# Tuning a minibinder against a PIN domain

The target was a PIN domain-containing protein from Verrucomicrobiota. The surface covered by the 90-residue minibinder was mostly helical, with nonpolar patches flanked by charged, largely acidic side chains. All structures and outcomes here were predicted by a model rather than measured, and real binding may differ.

Target sequence: MNYADTSFIAAAYAVDTNTPEARRYMVEAEPRLPFTFLHWPEVAKALWSNHPTLAETVWDELKGALADGQTLYRPKLDADTVAQRAAGLMRHYAQRWPKLGAIDVMHVSAAVELGAKTFLSFDSRSYQRVLASTQNLQVWPVLTREEAAHLK

Starting binder sequence: NDIIELMKRVEEKVKDDEEFEKEFEEIVQLAELQIGNIASLAKQAKRTDDEEEKKYLEKKIKEKTKKAKKDFKEHLEELEEKVDEKKKKQ

Here is the predicted structure of the unmutated complex.
Amino acid sequence: MNYADTSFIAAAYAVDTNTPEARRYMVEAEPRLPFTFLHWPEVAKALWSNHPTLAETVWDELKGALADGQTLYRPKLDADTVAQRAAGLMRHYAQRWPKLGAIDVMHVSAAVELGAKTFLSFDSRSYQRVLASTQNLQVWPVLTREEAAHLK
Amino acid sequence: NDIIELMKRVEEKVKDDEEFEKEFEEIVQLAELQIGNIASLAKQAKRTDDEEEKKYLEKKIKEKTKKAKKDFKEHLEELEEKVDEKKKKQ
Repeated sequence: MNYADTSFIAAAYAVDTNTPEARRYMVEAEPRLPFTFLHWPEVAKALWSNHPTLAETVWDELKGALADGQTLYRPKLDADTVAQRAAGLMRHYAQRWPKLGAIDVMHVSAAVELGAKTFLSFDSRSYQRVLASTQNLQVWPVLTREEAAHLK
Repeated sequence: NDIIELMKRVEEKVKDDEEFEKEFEEIVQLAELQIGNIASLAKQAKRTDDEEEKKYLEKKIKEKTKKAKKDFKEHLEELEEKVDEKKKKQ
């Protein structure tokens, strides 16, 4: 089972530098991605901040995908449970990785709670992808050399 | 066809304006994304053994194809209007 953060979903459903790679993954792996309470505001921000002219069209496409349930679905997921896991992870890693943000930790926590095996993210600037690796999630795309160094 | 002629006309009009060129490329990329989503549904429709699911998917493909064509045309027309308006103001 795959879990994607907002960077991957935005690339797969909108126009982004990573869109070709995201779309290739969608075609080849044919994942069915959970769309959580975390994704709603982040996707909206990405669309209306970066592509305001096209945002409404992309938003409609995303809602259509959720409605048909073929590539996106709304999982059964308790927000408080995710937040408590995220707090535990933050307590463990915040000092080691000061740039690790609360929402980044929430995404990894949601992935773990849903039983994901693969964590899809293009966000290599935060420690989110590195954190996912510590939680026994396979990160795609593969961790950069710089990211992998943080695991040692 | 009329959409291809529109696309070529708008592409020519946005040359040498970096902001409009970027918007044109984004419109094209969105259309490519919508086409890719339709192709994914077509692949699912070929693999399913459930006739009711197949009919549903084929109906969905028709709806999405019509929407993709409409969206592409509307976005190009909106961009052309912006370009034409800017040229009038000088």

The binder faced the target with its second and third helices. Its L30 lay against target L54, T57 and V58, and its L33 against target Y13, A14 and R23, while its basic side chains paired with target E30 and E61. Each variant was made from the running best, initially the starting design, and compared with it.

## 1. Position 60

Changing K to I at position 60 left predicted affinity about the same. On helix 3, the lysine had only grazed target D68, whereas isoleucine packed against it, and binder K64 gained a salt bridge to D68. These contacts brought no clear benefit, and the change was dropped.

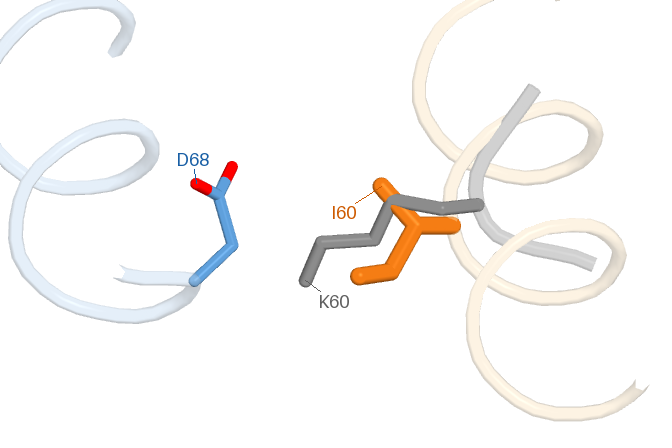
K to I at position 60 beside target D68, with the old side chain gray, the new one orange and the target blue. Here and below, any dashes link polar atoms that lie close in one sampled model; some don't hold up in repeat predictions, and the text doesn't count them.

## 2. Position 67

Predicted affinity was lower with K to T at position 67. This helix 3 lysine had formed a salt bridge with target E61, which short, neutral threonine could not replace. That loss may have mattered, but the variant could not be placed reliably on the target and was discarded.

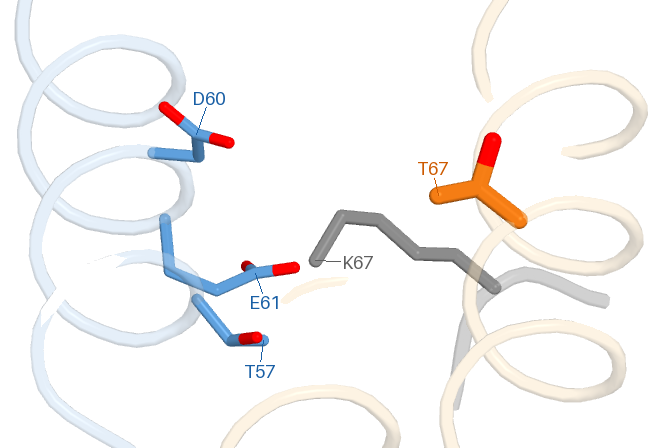
K to T at position 67, with target T57, D60 and E61.

## 3. Positions 27 and 32

Combining I to F at position 27 with E to W at position 32 gave far lower predicted affinity. On helix 2, I27 had brushed target L54, and E32 had made a backbone hydrogen bond with target R23. The bulky rings may have disturbed the fit, but the modelled complex was too uncertain to tell, and neither change was tested alone. Both were dropped.

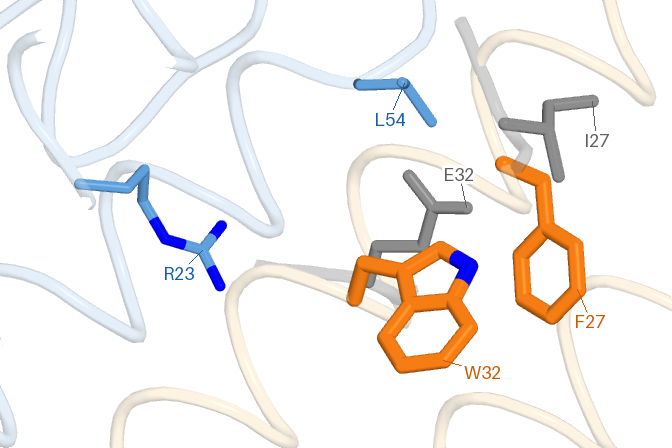
I to F at position 27 and E to W at position 32, with target R23 and L54.

## 4. Position 23

With E to M at position 23, predicted affinity hardly moved. The helix 2 glutamate had scarcely reached target T53, and methionine found no lasting partner, suggesting a peripheral site. Binder K67 picked up contact with target D60, but the running best stood.

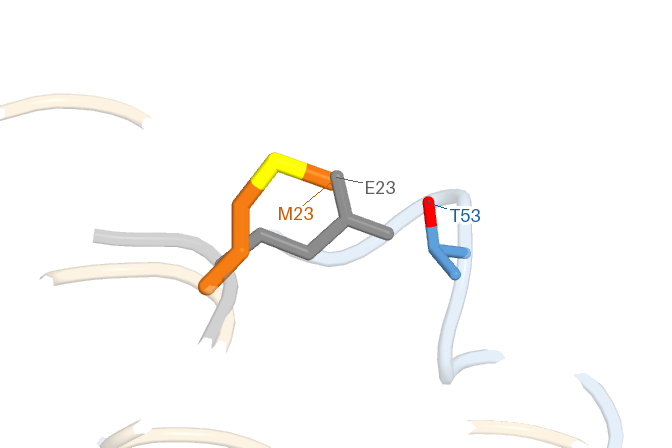
E to M at position 23, with target T53.

## 5. Position 41

The change of L to N at position 41 made little difference to predicted affinity. Leucine on helix 2 had skimmed target Q70, and asparagine only skimmed D68 and Q70. Binder N37 gained a hydrogen bond to target E61, and binder K64 a salt bridge to target D68, without evident benefit. Leucine stayed.

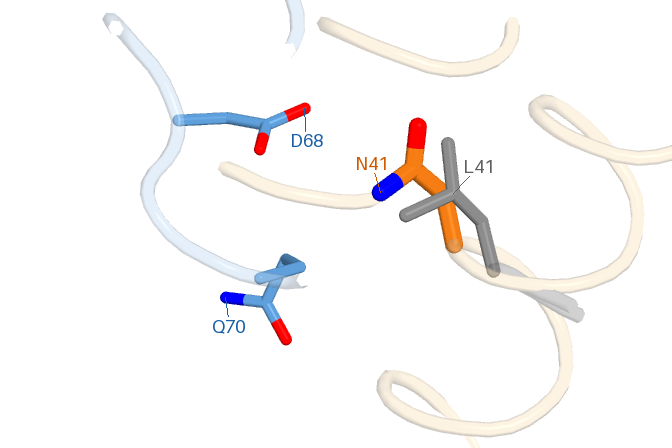
L to N at position 41, with target D68 and Q70.

## 6. Positions 23 and 43

Predicted affinity held level with E to L at position 23 plus K to F at position 43. Leucine made fuller contact with target T53, while phenylalanine, further along helix 2, gave up the salt bridge to target E30 and found no steady replacement. A gain and a loss may have cancelled, and neither change was kept.

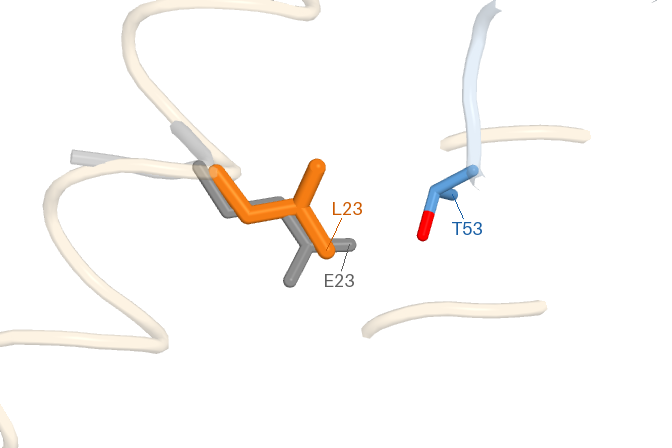
E to L at position 23, with target T53.

## 7. Position 82

Changing K to L at position 82 gave similar predicted affinity. The helix 3 lysine had made only glancing contact with target T53, and leucine made none consistently. Little seemed to be at stake at this edge, and lysine remained.

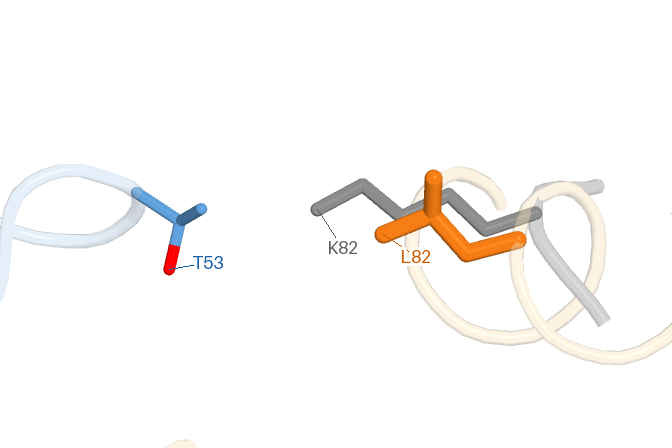
K to L at position 82, with target T53.

## 8. Positions 33 and 67

Together, L to V at position 33 and K to L at position 67 left predicted affinity essentially unchanged. The smaller valine still touched target Y13 and R23, but lost A14 and the backbone hydrogen bond to R23. Target E61 lost its salt bridge to position 67 and its contacts with binder Q34, but was also no longer close to the like-charged binder D71.

Relief of that repulsion may have offset the losses, so the salt bridge was apparently dispensable in this setting. The starting design remained the running best.

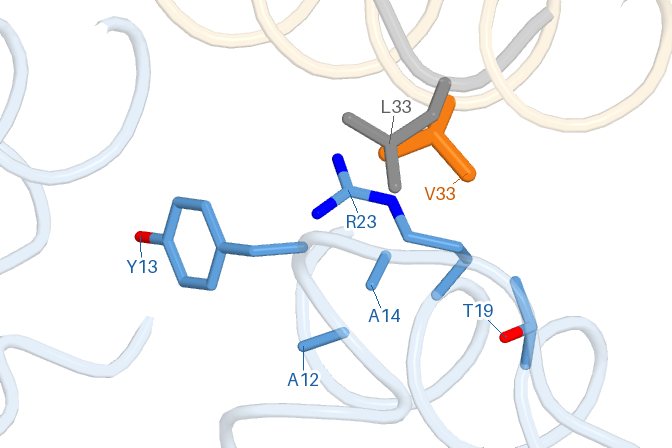
L to V at position 33, with target Y13, A14 and R23 among the residues drawn.

## 9. Position 67

The variant with K to Y at position 67 had far lower predicted affinity and was discarded. Tyrosine lacked the charge that had paired with target E61, and no dependable binding arrangement emerged. Since leucine had been tolerated alongside another change, the ring's bulk may have mattered as well as the missing charge.

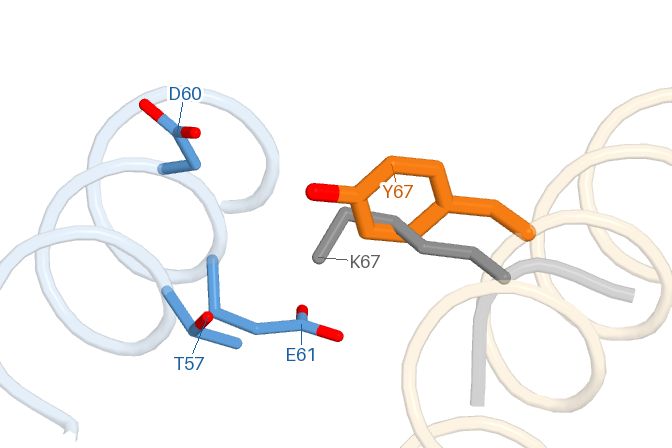
K to Y at position 67, with target T57, D60 and E61.

## 10. Position 30

Changing L to F at position 30 gave higher predicted affinity. The larger side chain on helix 2 kept leucine's contacts with target L54, T57 and V58 and also reached V15. Binder E23 and E26 gained hydrogen bonds to target T53 and H51 respectively, and binder I27 settled against T53.

Broader coverage plausibly outweighed the loss of some packing on target A14 and E61 and of binder K43's salt bridge to target E30. This variant became the running best.

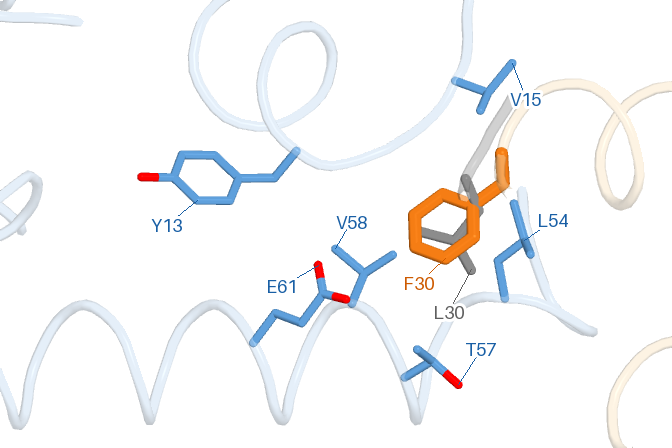
L to F at position 30, with target residues including V15, L54, T57 and V58.

## 11. Positions 29, 67 and 82

This variant combined Q to Y at position 29, K to Y at position 67 and K to M at position 82, and its predicted affinity was far lower. In the running best, binder Q29 had rested on target V15, while binder K67 paired with target E61 and binder K82 hydrogen-bonded to target T53.

The new contacts could not be modelled with confidence. Tyrosine at 67 was a likely contributor, given variant 9, though the other changes could not be cleared. None was kept.

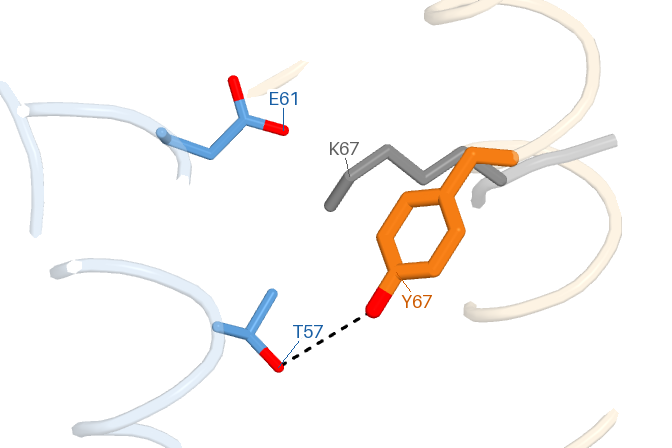
K to Y at position 67, with target T57 and E61.

## 12. Positions 33, 44 and 64

With L to I at position 33, Q to K at position 44 and K to R at position 64, predicted affinity was higher. Leucine had by then packed only against target R23, whereas isoleucine also covered Y13, A14 and T19. Positions 44 and 64 had lacked stable partners. Now K44 on helix 2 lay against target Q70 and hydrogen-bonded to its backbone. R64 on helix 3 formed salt bridges with target E61 and D68 and a hydrogen bond to the G64 backbone, as suited arginine's broad, charged tip.

Elsewhere, packing grew at target E61 and Q70, while some contacts with V15, H51 and T53 disappeared. No single change could be credited, and all three entered the running best.

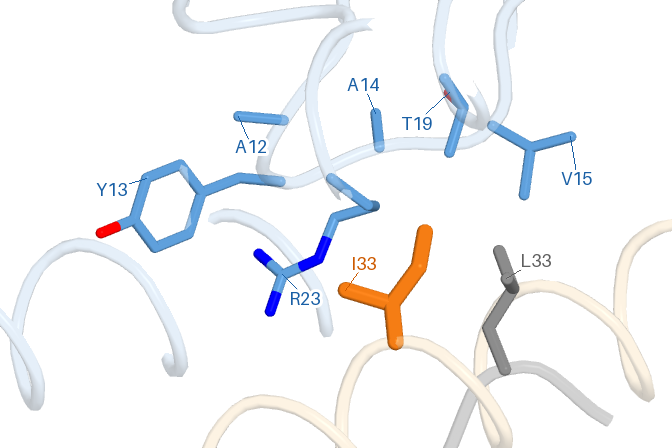
L to I at position 33, with target residues including Y13, A14, T19 and R23.

## 13. Position 60

Changing K to I at position 60 this time gave higher predicted affinity, and it was carried forward. As in variant 1, a faint touch on target D68 became real packing. Isoleucine may have helped by sheltering the new salt bridge between binder R64 and target D68, though its own contacts did not explain the different outcome.

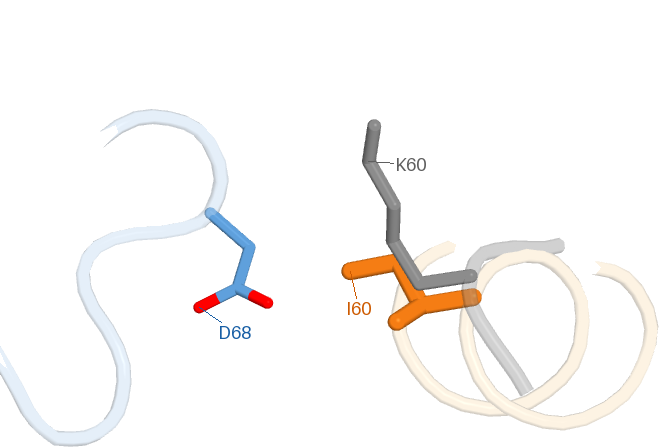
K to I at position 60, with target D68.

## 14. Position 30

The change of F to L at position 30 produced higher predicted affinity and a new running best. Leucine kept target L54, T57 and V58 but no longer touched E61. Binder K44 regained its hydrogen bond to the target Q70 backbone, while binder E23 lost its bond to target T53. The preference seen in variant 10 had reversed, perhaps because the intervening changes favored a smaller side chain beside target E61.

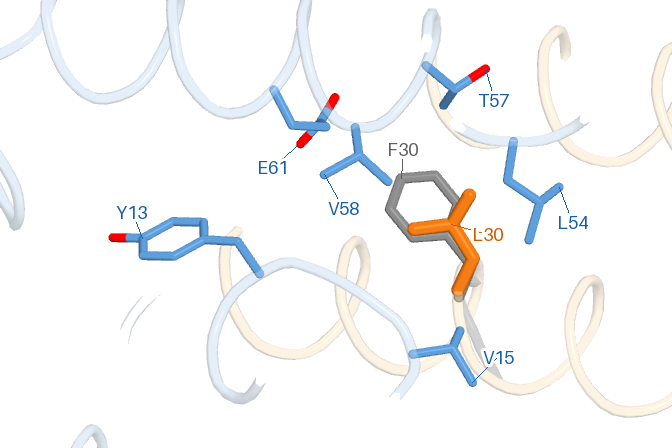
F to L at position 30, with target residues including L54, T57, V58 and E61.

## 15. Positions 26 and 30

Pairing E to M at position 26 with L to K at position 30 made predicted affinity far lower. Methionine on helix 2 kept target V15 and added T53 and L54, but lost the hydrogen bond to H51. Lysine retained target L54 and V58, lost T57, and bonded to E61 and the Y13 backbone.

Binder N37 and K67 gained polar contacts, but binder Q34 let go of target E61, and binder I33 of target A14. Burying a charge in a largely nonpolar patch probably cost more than the new bonds repaid, although lysine was not tested alone. Both changes were dropped.

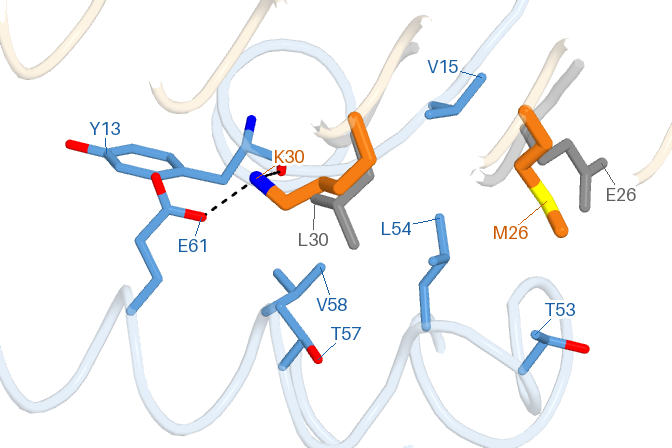
E to M at position 26 and L to K at position 30, with target residues including Y13, V15, L54 and E61.

## 16. Positions 26 and 40

With E to N at position 26 and S to L at position 40, predicted affinity was higher, and both were kept. Asparagine preserved the packing on target V15 and the hydrogen bond to H51, without glutamate's charge. Further along helix 2, leucine reached target M26, where serine had made no persistent contact. Added nonpolar packing, less negative charge facing an acidic surface, or both could have helped.

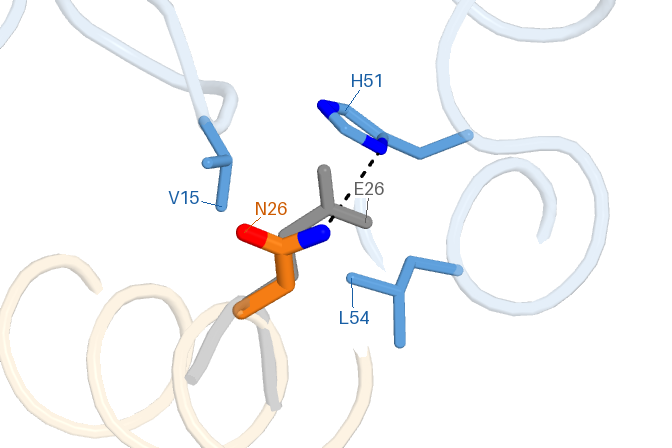
E to N at position 26, with target V15, H51 and L54.

## What the predictions favored

Variant 16 was the best overall, with a confidently modelled interface and far higher predicted affinity than the start. Its new residues were N26, I33, L40, K44, I60 and R64.

Final binder sequence: NDIIELMKRVEEKVKDDEEFEKEFENIVQLAEIQIGNIALLAKKAKRTDDEEEKKYLEKIIKERTKKAKKDFKEHLEELEEKVDEKKKKQ

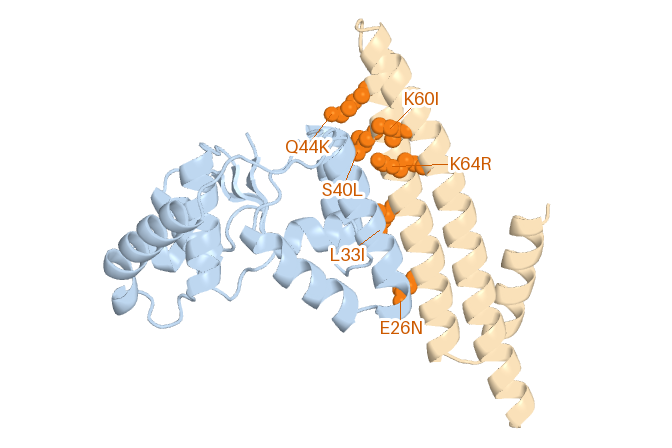
The final complex, with the target pale blue, the binder pale orange and side chains that differ from the start as orange spheres.

The predictions favored a nonpolar stripe along binder helix 2: L30 on target L54, T57 and V58, I33 between target Y13 and R23, and L40 on target M26. Polar binder residues bordered it, with N26 bonding to target H51, Q34 to target E61 and K44 to target Q70, while K43 and R47 paired with target E30. On helix 3, they favored positive R64 and K67 opposite target D68 and E61, with nonpolar I60 alongside. Of the new residues, only I60 had been tested alone.

The predictions argued against threonine or tyrosine at binder position 67 and, less certainly, against lysine at 30 or large aromatics at both 27 and 32. Nonpolar changes at peripheral positions 23 and 82 offered little. Preferences at positions 30 and 60 depended on the rest of the binder, which made them worth retesting as the interface changed.